# A nanobody against a Caballeronia metal ABC transporter ATPase

The target is a metal ABC transporter ATPase from Caballeronia, possibly just one domain of it: MGLGMQIACLGFASPGEVERDAGAELVLLSRTAGDILDCHLTVESYDDESGRRLHRARLDMVTCDLELLPGPGMTDAESRVAIHRAFEHAEHVLRERGSGR

The starting nanobody, numbered sequentially along its chain: QVQLVESGGGLVQAGGSLRLSCAASGRTSSIYAVGWFRQAPGKEREIVGAIVWLTGKAYYADSVRGRVTISRDYAQNTVYLQMNSLKPEDTAVYYCAAGVIDWYSTSSARKDYDYWGQGTQVTVSS

Backbone model:
């Protein structure tokens, strides 16, 4: 396993909590990450107009040929859920690239 | 939309150094990455390296590894390409390009760079 992960935490996001929530997801992603050099997880936690705390997670990947595979932002009231959805999308992207699914 | 303007190109002696700038404007909050490319006469455009916008992590092609550094000034929406130990083979037009968020694409990697600058000429004399 050589897949690295860079984490950017914005707003109220806690690096320790984000790293914990992302750890298991990275293991699963690594099973499908053939030609991926590195991953970049960005998590922003912020209060919306009504004061409700929201979390937005995005996972971008870099291939060994330096192609950038962007991920969409996934928003949820729970950080873990936003992160899971970002990784789930990345896994889908990798399956489509590798299998033509 | 995003506009990109390169600057800093010019004539430099072999072994010299040059720093290129790429100023981004417009809807810069949508940028996820900036890449530097170059195209020498008669050759296909090739990637030099890329930087992921929010993490600041940079990646480099093997042909320039160890001789270039990509950095960004997040507050100024500017990306830099520092080139050292320049060789005549580095002579090319250098382009910056920005990839923006593509919410629904599962195959956008080859088209991640949606906006391109006009290019800046770098000429390295022997």
């Amino acid at each position: 396993m050589g897949l690295g992960m860079q984490i950017a935490c914005l707003g109220f996001a806690s690096p320790g909590e984000v790293e914990r929530d992302a750890g298991a997801e990275l293991v699963l992603l690594s099973r499908t990450a053939g030609d991926i050099l590195d991953c970049h997880l960005t998590v922003e936690s912020y209060d919306d107009e009504s004061g409700r705390r929201l979390h937005r997670a995005r996972l971008d990947m870099v291939t060994c040929d330096l192609e950038l595979l962007p991920g969409p932002g996934m928003t949820d009231a729970e950080s873990r859920v936003a992160i899971h959805r970002a990784f789930e999308h990345a896994e889908h992207v990798l399956r489509e690239r590798g299998s033509g699914r | 939309q995003v506009q990109l303007v390169e600057s800093g190109g010019g004539l430099v002696q072999a072994g010299g150094s040059l720093r290129l700038s790429c100023a981004a404007s417009g809807r810069t909050s949508s940028i996820y990455a900036v890449g530097w490319f170059r195209q020498a006469p008669g050759k296909e455009r090739e990637i030099v390296g890329a930087i992921v916008w929010l993490t600041g992590k940079a990646y480099y092609a093997d042909s320039v590894r160890g001789r270039v550094t990509i950095s960004r000034d997040y507050a100024q929406n500017t990306v830099y390409l520092q080139m050292n130990s320049l060789k005549p083979e580095d002579t090319a037009v250098y382009y910056c390009a920005a990839g923006v968020i593509d919410w629904y694409s599962t195959s956008s990697a080859r088209k991640d760079y949606d906006y391109w600058g006009q290019g800046t000429q770098v000429t390295v004399s022997s």

All structures and outcomes here are computed predictions, and none comes from experiment.

## CDR2 and the target strand around H40

The first candidate combines two binder mutations, L54V and K57E. L54 rests against target T42, and K57 lies along target Q6 and H40. The pair underperforms the starting design in silico, and no reliable pose emerges. Glutamate may be repelled by nearby target D38, but the shorter valine could also be responsible. The starting design remains the incumbent.

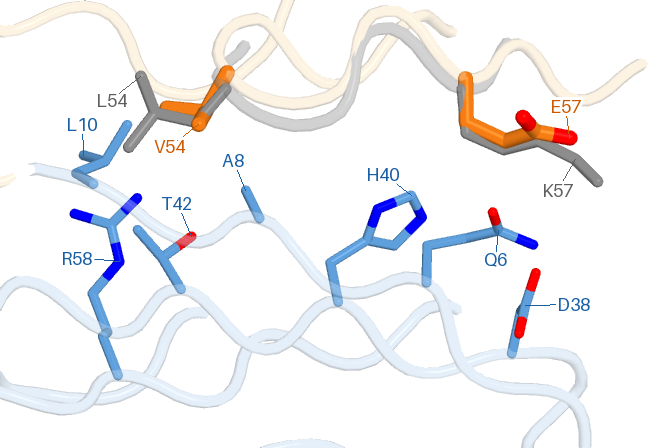
K57E and L54V near target Q6, D38, H40 and T42, with old side chains gray, new ones orange and target residues blue. Each close-up shows one of several predicted models, with close polar atoms joined by dashes; the text follows the consensus of the predictions, so the two can differ.

Y59F removes the hydroxyl from a tyrosine that contacts target L37, D38, H40, V62 and L66 and hydrogen-bonds to D38 and H40. It underperforms by a wide margin in silico. The binder cannot be placed with confidence even though the ring survives, which suggests that the hydroxyl anchors the interaction.

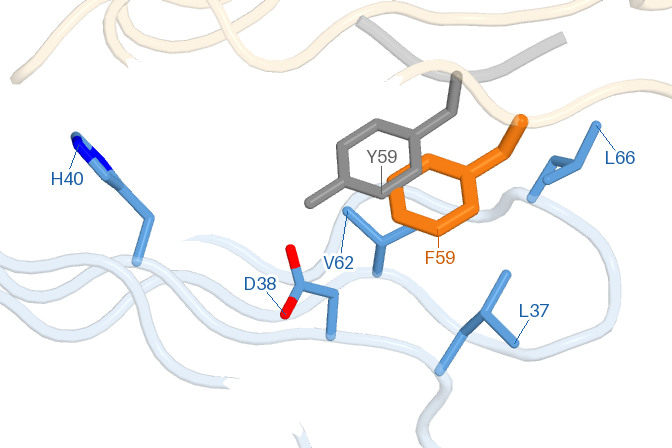
Y59F among target L37, D38, H40, V62 and L66.

## CDR1 and CDR3 around target L68

A33Y enlarges a CDR1 alanine that touches target L68. In silico it draws level with the incumbent and is set aside. The tyrosine also meets L68, while binder Y32 gains a hydrogen bond to target D60 and binder L54 reaches target A8 and L10. These extra contacts bring no evident benefit.

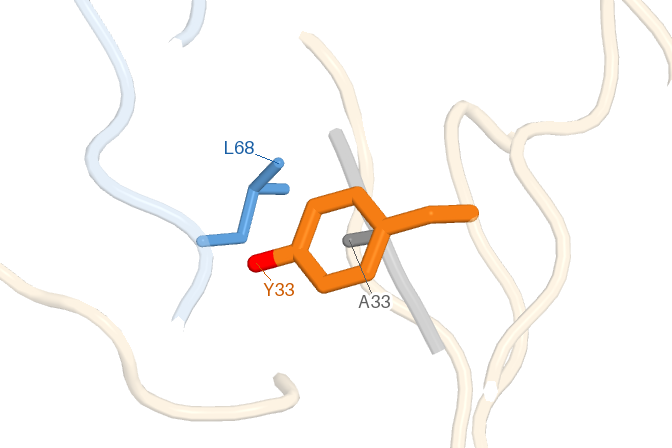
A33Y beside target L68.

G99L adds a side chain in CDR3, where glycine makes no consistent contact. This candidate outperforms in silico and becomes the incumbent. L99 settles against target L68, which binder A33 and Y113 no longer touch, and binder Y32 hydrogen-bonds to target D60. Leucine probably covers this hydrophobic spot better than the residues it replaces there.

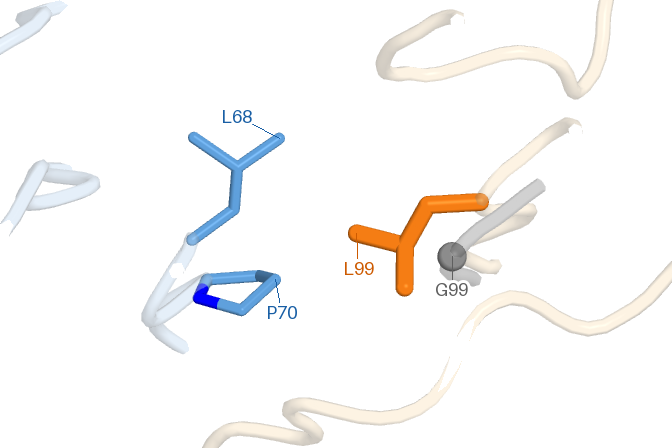
G99L with target L68 and P70.

A109P alters an alanine that now only grazes target L69 and P70. The in silico result is a tie, so alanine stays. Proline sits against target P70 and G71, but binder L54 loses target T42, and the two changes may cancel.

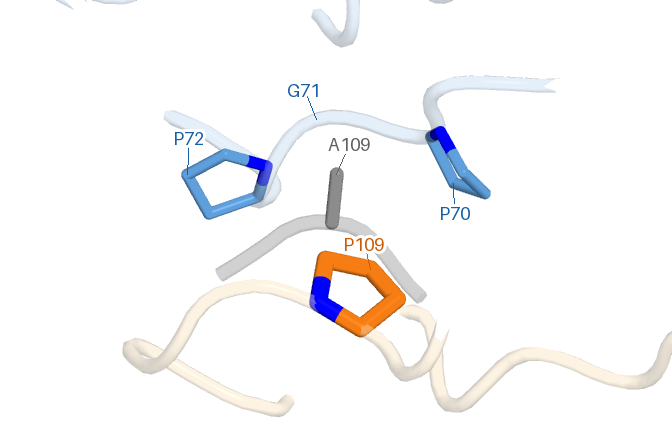
A109P near target P70, G71 and P72, with the old binder laid onto the new pose.

## The acidic residues D38 and E67 of the target

K57S shortens the lysine that runs along target Q6 and H40 and, in the incumbent, forms a salt bridge with target D38. The candidate underperforms in silico. Serine scarcely reaches Q6 and H40 and cannot make the bridge. A long, positive side chain seems to suit this spot, consistent with the earlier candidate containing K57E.

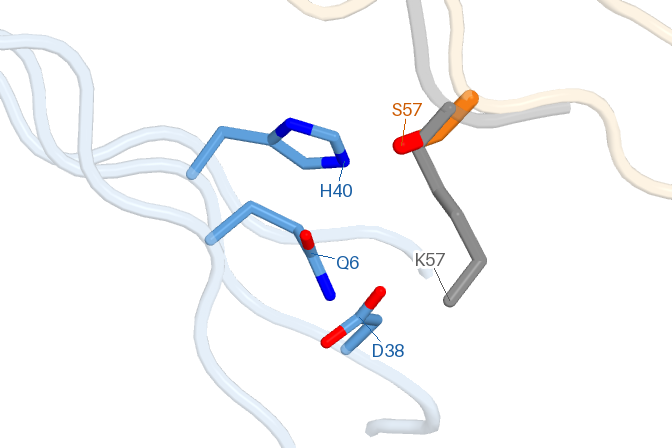
K57S facing target Q6, D38 and H40.

I101L and R110K come together in CDR3. I101 contacts target R58 and P70, whereas R110 only brushes target L68 and L69. The pair outperforms the incumbent in silico, and both mutations are kept. L101 retains the old contacts, and K110 forms a salt bridge with target E67. Binder Y104 gains a hydrogen bond to target R56 and binder K111 a backbone hydrogen bond with target L68, though binder L54 leaves target T42. The charge pair is a plausible cause, but neither mutation is tested alone.

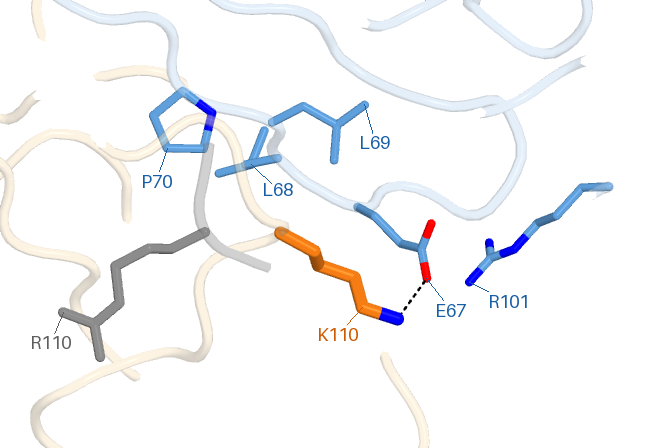
R110K near target E67, L68, L69 and P70.

## The margins of CDR3

D112E lengthens an acidic residue that has no lasting contact with the target. Nothing much changes in silico, and aspartate is retained. Glutamate makes no lasting contact either, so the extra length presumably has nothing to act on.

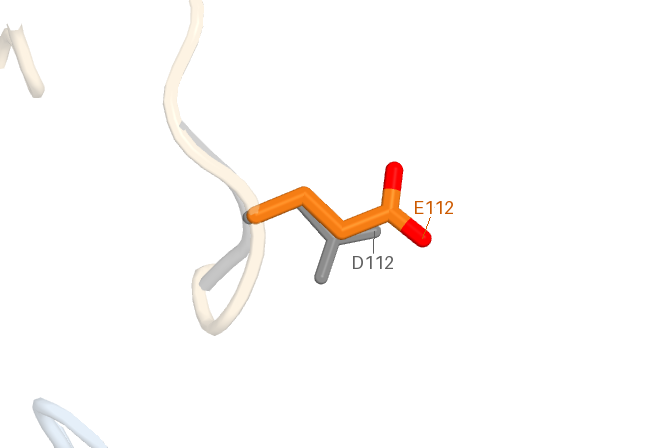
D112E, with no target residue close enough to draw.

S105D puts a charge on a serine that skims target G71, P72 and G73. It matches the incumbent in silico and is not adopted. Aspartate still only skims G71 and P72, and binder Y104 loses its hydrogen bond to target R56, apparently at little cost.

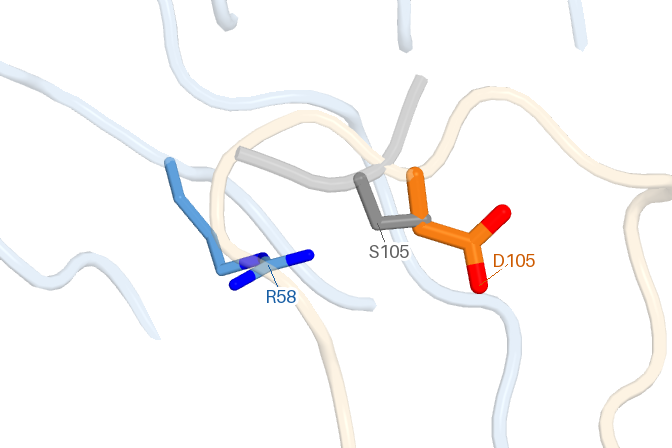
S105D with target R58.

## The target sheet from D38 to R58

Y59V puts a small branched residue in place of the tyrosine, which lies against target L37, D38, V62 and L66 and hydrogen-bonds to target D38 and H40. In silico it underperforms severely. No trustworthy pose is found, probably because valine supplies neither the hydroxyl nor the reach of the ring.

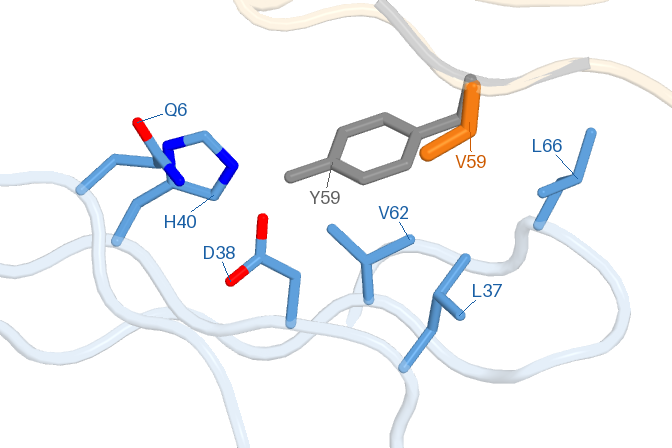
Y59V near target L37, D38, H40, V62 and L66, with the variant laid onto the earlier design's pose.

Y104D replaces a tyrosine that leans on target R56 and hydrogen-bonds to it. The candidate outperforms in silico and takes over as incumbent. Aspartate makes no persistent contact, so the contacts do not explain the gain. Longer-range attraction to the target's arginines is only a possibility.

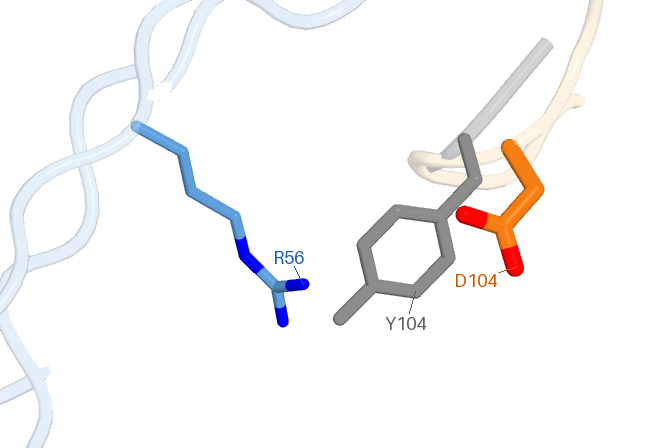
Y104D beside target R56.

Y59R offers a positive charge in place of the tyrosine that hydrogen-bonds to target D38 and H40 beside target L37, V62 and L66. It heavily underperforms the incumbent in silico, leaving the pose uncertain. Arginine could in principle pair with D38, but a flexible, charged chain is probably a poor substitute for a rigid ring and hydroxyl in this partly hydrophobic site.

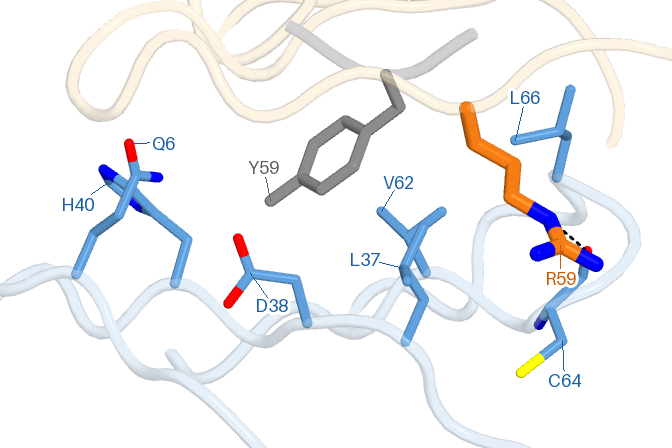
Y59R among target L37, D38, H40, V62 and L66.

W103Q exchanges a tryptophan that spreads across target T42, E44, R56, A57, R58 and G73 and hydrogen-bonds to E44. The candidate underperforms sharply in silico. Glutamine keeps only a glancing contact with R56. Binder L101 and D102 also lose their hold on target R58, and binder K110 no longer rests against target E67. The broad indole thus appears both to cover the sheet and to position the surrounding loop.

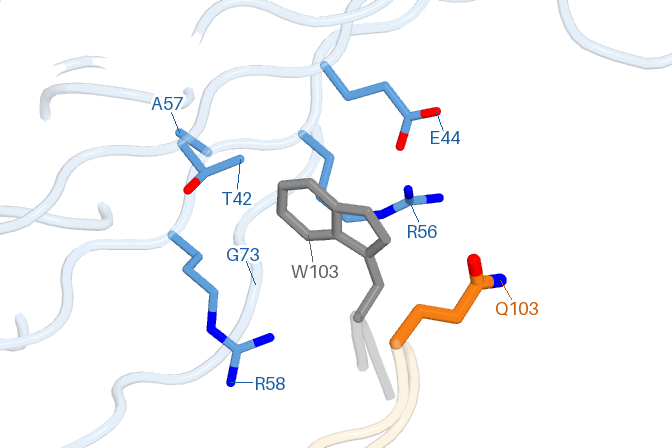
W103Q over target T42, E44, R56, A57, R58 and G73.

## The target surface around D60, L66 and L68

A33Y is tried again, now in a design where the alanine has no regular target contact. Here it outperforms the incumbent in silico and is carried forward. Y33 lies against target L68 and hydrogen-bonds to the backbone of target L66, a bond absent from the earlier attempt. Binder K57 regains its salt bridge with target D38. Meanwhile binder Y59 loses its packing against target H40, and binder K111 loses target P70 and its backbone bond with target L68. The intervening mutations may have shifted the fit enough for the new hydroxyl to find a partner.

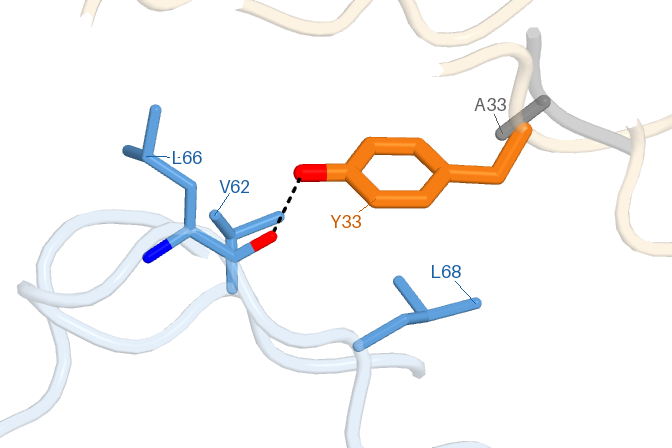
A33Y with target V62, L66 and L68.

Y59W enlarges the ring that contacts target L37, D38, V62 and L66 and carries the hydroxyl bonded to target D38 and H40. In silico, the candidate underperforms by a long way. Tryptophan keeps the packing but makes neither hydrogen bond. Binder T55 also loses target H40, and binder L54 loses target A8. Like the other replacements here, it lacks tyrosine's precisely placed hydroxyl, the likeliest common explanation.

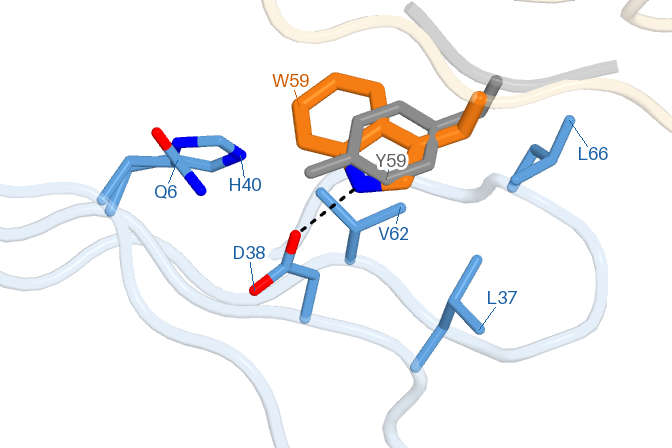
Y59W among target L37, D38, H40, V62 and L66.

Y32G and L101D are made together. Y32 hydrogen-bonds to target D60 and rests on it and on target L68, while L101 contacts target R58 and P70. This combination greatly underperforms in silico. Glycine holds no contact, and D101 forms a salt bridge with R58 but gives up P70. Binder Y33 loses its bond to target L66, and binder T55 loses target Q6 and its bond to target H40. The salt bridge apparently cannot offset these losses, although the blame cannot be divided between the mutations.

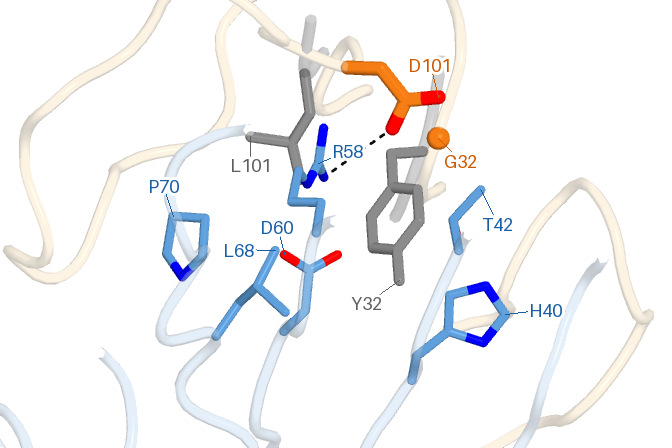
L101D and Y32G near target R58, D60, L68 and P70.

## CDR3 along the target's P70–G73 loop and R58

S107G removes a side chain that contacts target G71 and P72 and hydrogen-bonds to H89 in a target helix. The candidate is on a par with the incumbent in silico, and serine stays. Glycine only brushes target P70, G71 and P72, so the bond to H89 seems to contribute little.

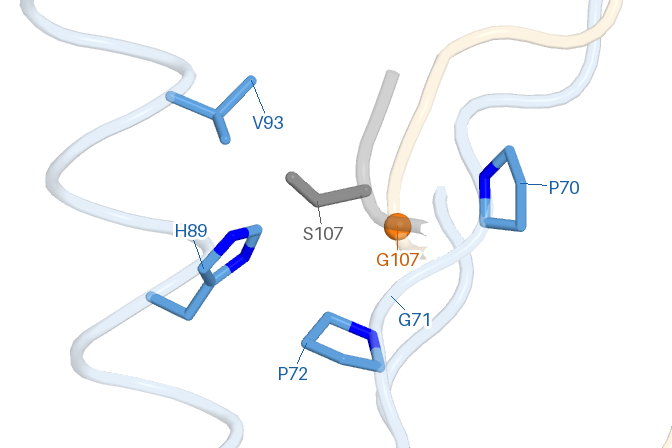
S107G near target P70, G71, P72 and H89.

T106R places a long, basic side chain where threonine just grazes target P70. In silico it neither outperforms nor underperforms, and it is dropped. Arginine finds no stable partner and probably points into solvent.

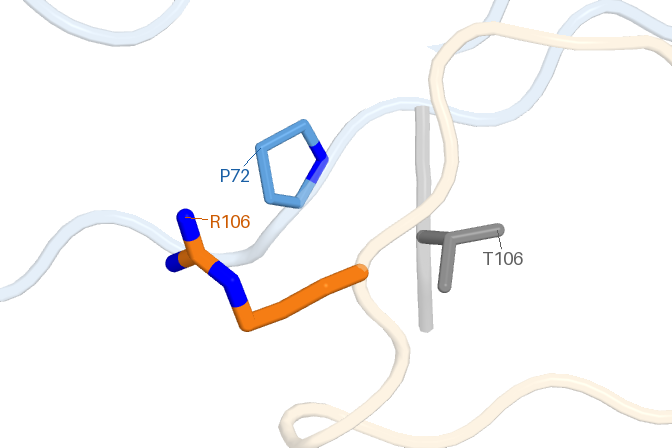
T106R near target P72.

D102E extends a residue whose backbone hydrogen-bonds to target R58. The in silico outcome is essentially unchanged, and the incumbent stands. Glutamate keeps the same bond, as expected for an interaction that does not use the binder's side chain.

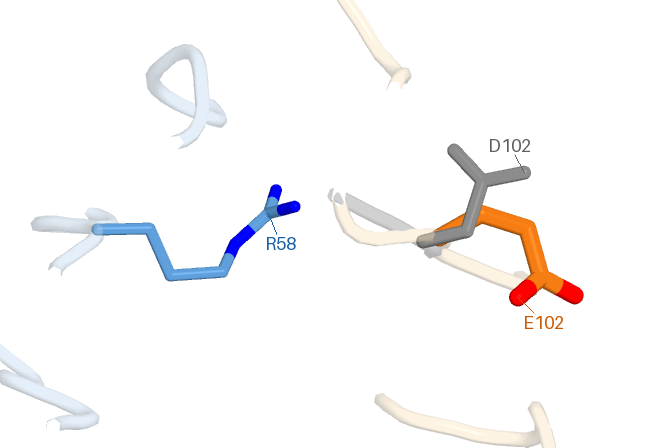
D102E beside target R58.

## The whole interface

The best design carries A33Y, G99L, I101L, Y104D and R110K, far outperforms the start in silico, and has a confidently predicted interface: QVQLVESGGGLVQAGGSLRLSCAASGRTSSIYYVGWFRQAPGKEREIVGAIVWLTGKAYYADSVRGRVTISRDYAQNTVYLQMNSLKPEDTAVYYCAALVLDWDSTSSAKKDYDYWGQGTQVTVSS

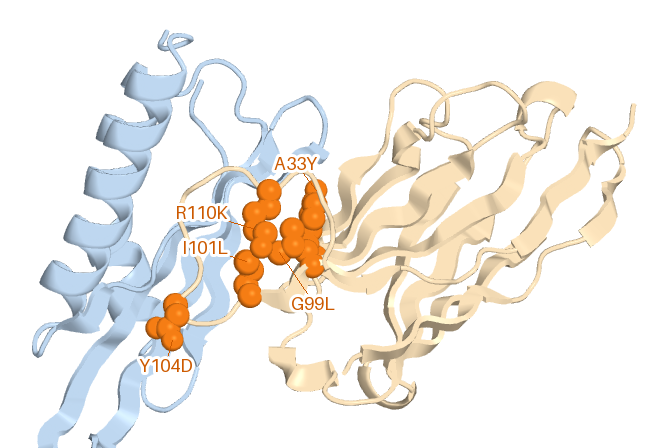
The final complex, with the target pale blue, the binder pale orange and side chains that differ from the start as orange spheres.

The predictions favor a binder built on two aromatic anchors. Position 59 needs tyrosine, with its ring against target L37, V62 and L66 and its hydroxyl bonded to target D38 and H40. Position 103 favors tryptophan, spanning the target sheet around T42, E44, R56 and R58.

Around target L68, the predictions favor hydrophobic cover from binder L99 and Y33, with Y33 paying off in the design where it also reaches the backbone of target L66. Binder Y32 and L101 are best retained, though their removal is tested only jointly. Lysine at binder 57 suits target D38. A lysine in CDR3 also pairs with target E67, and in the final model it is binder K111 that does so.

Aspartate is favored over tyrosine at binder 104 for unclear reasons, while the mutations tried at 102, 105, 106, 107, 109 and 112 make little difference. The predictions argue against replacing either anchor, shortening K57, or giving up the packing of Y32 and L101 together for a salt bridge.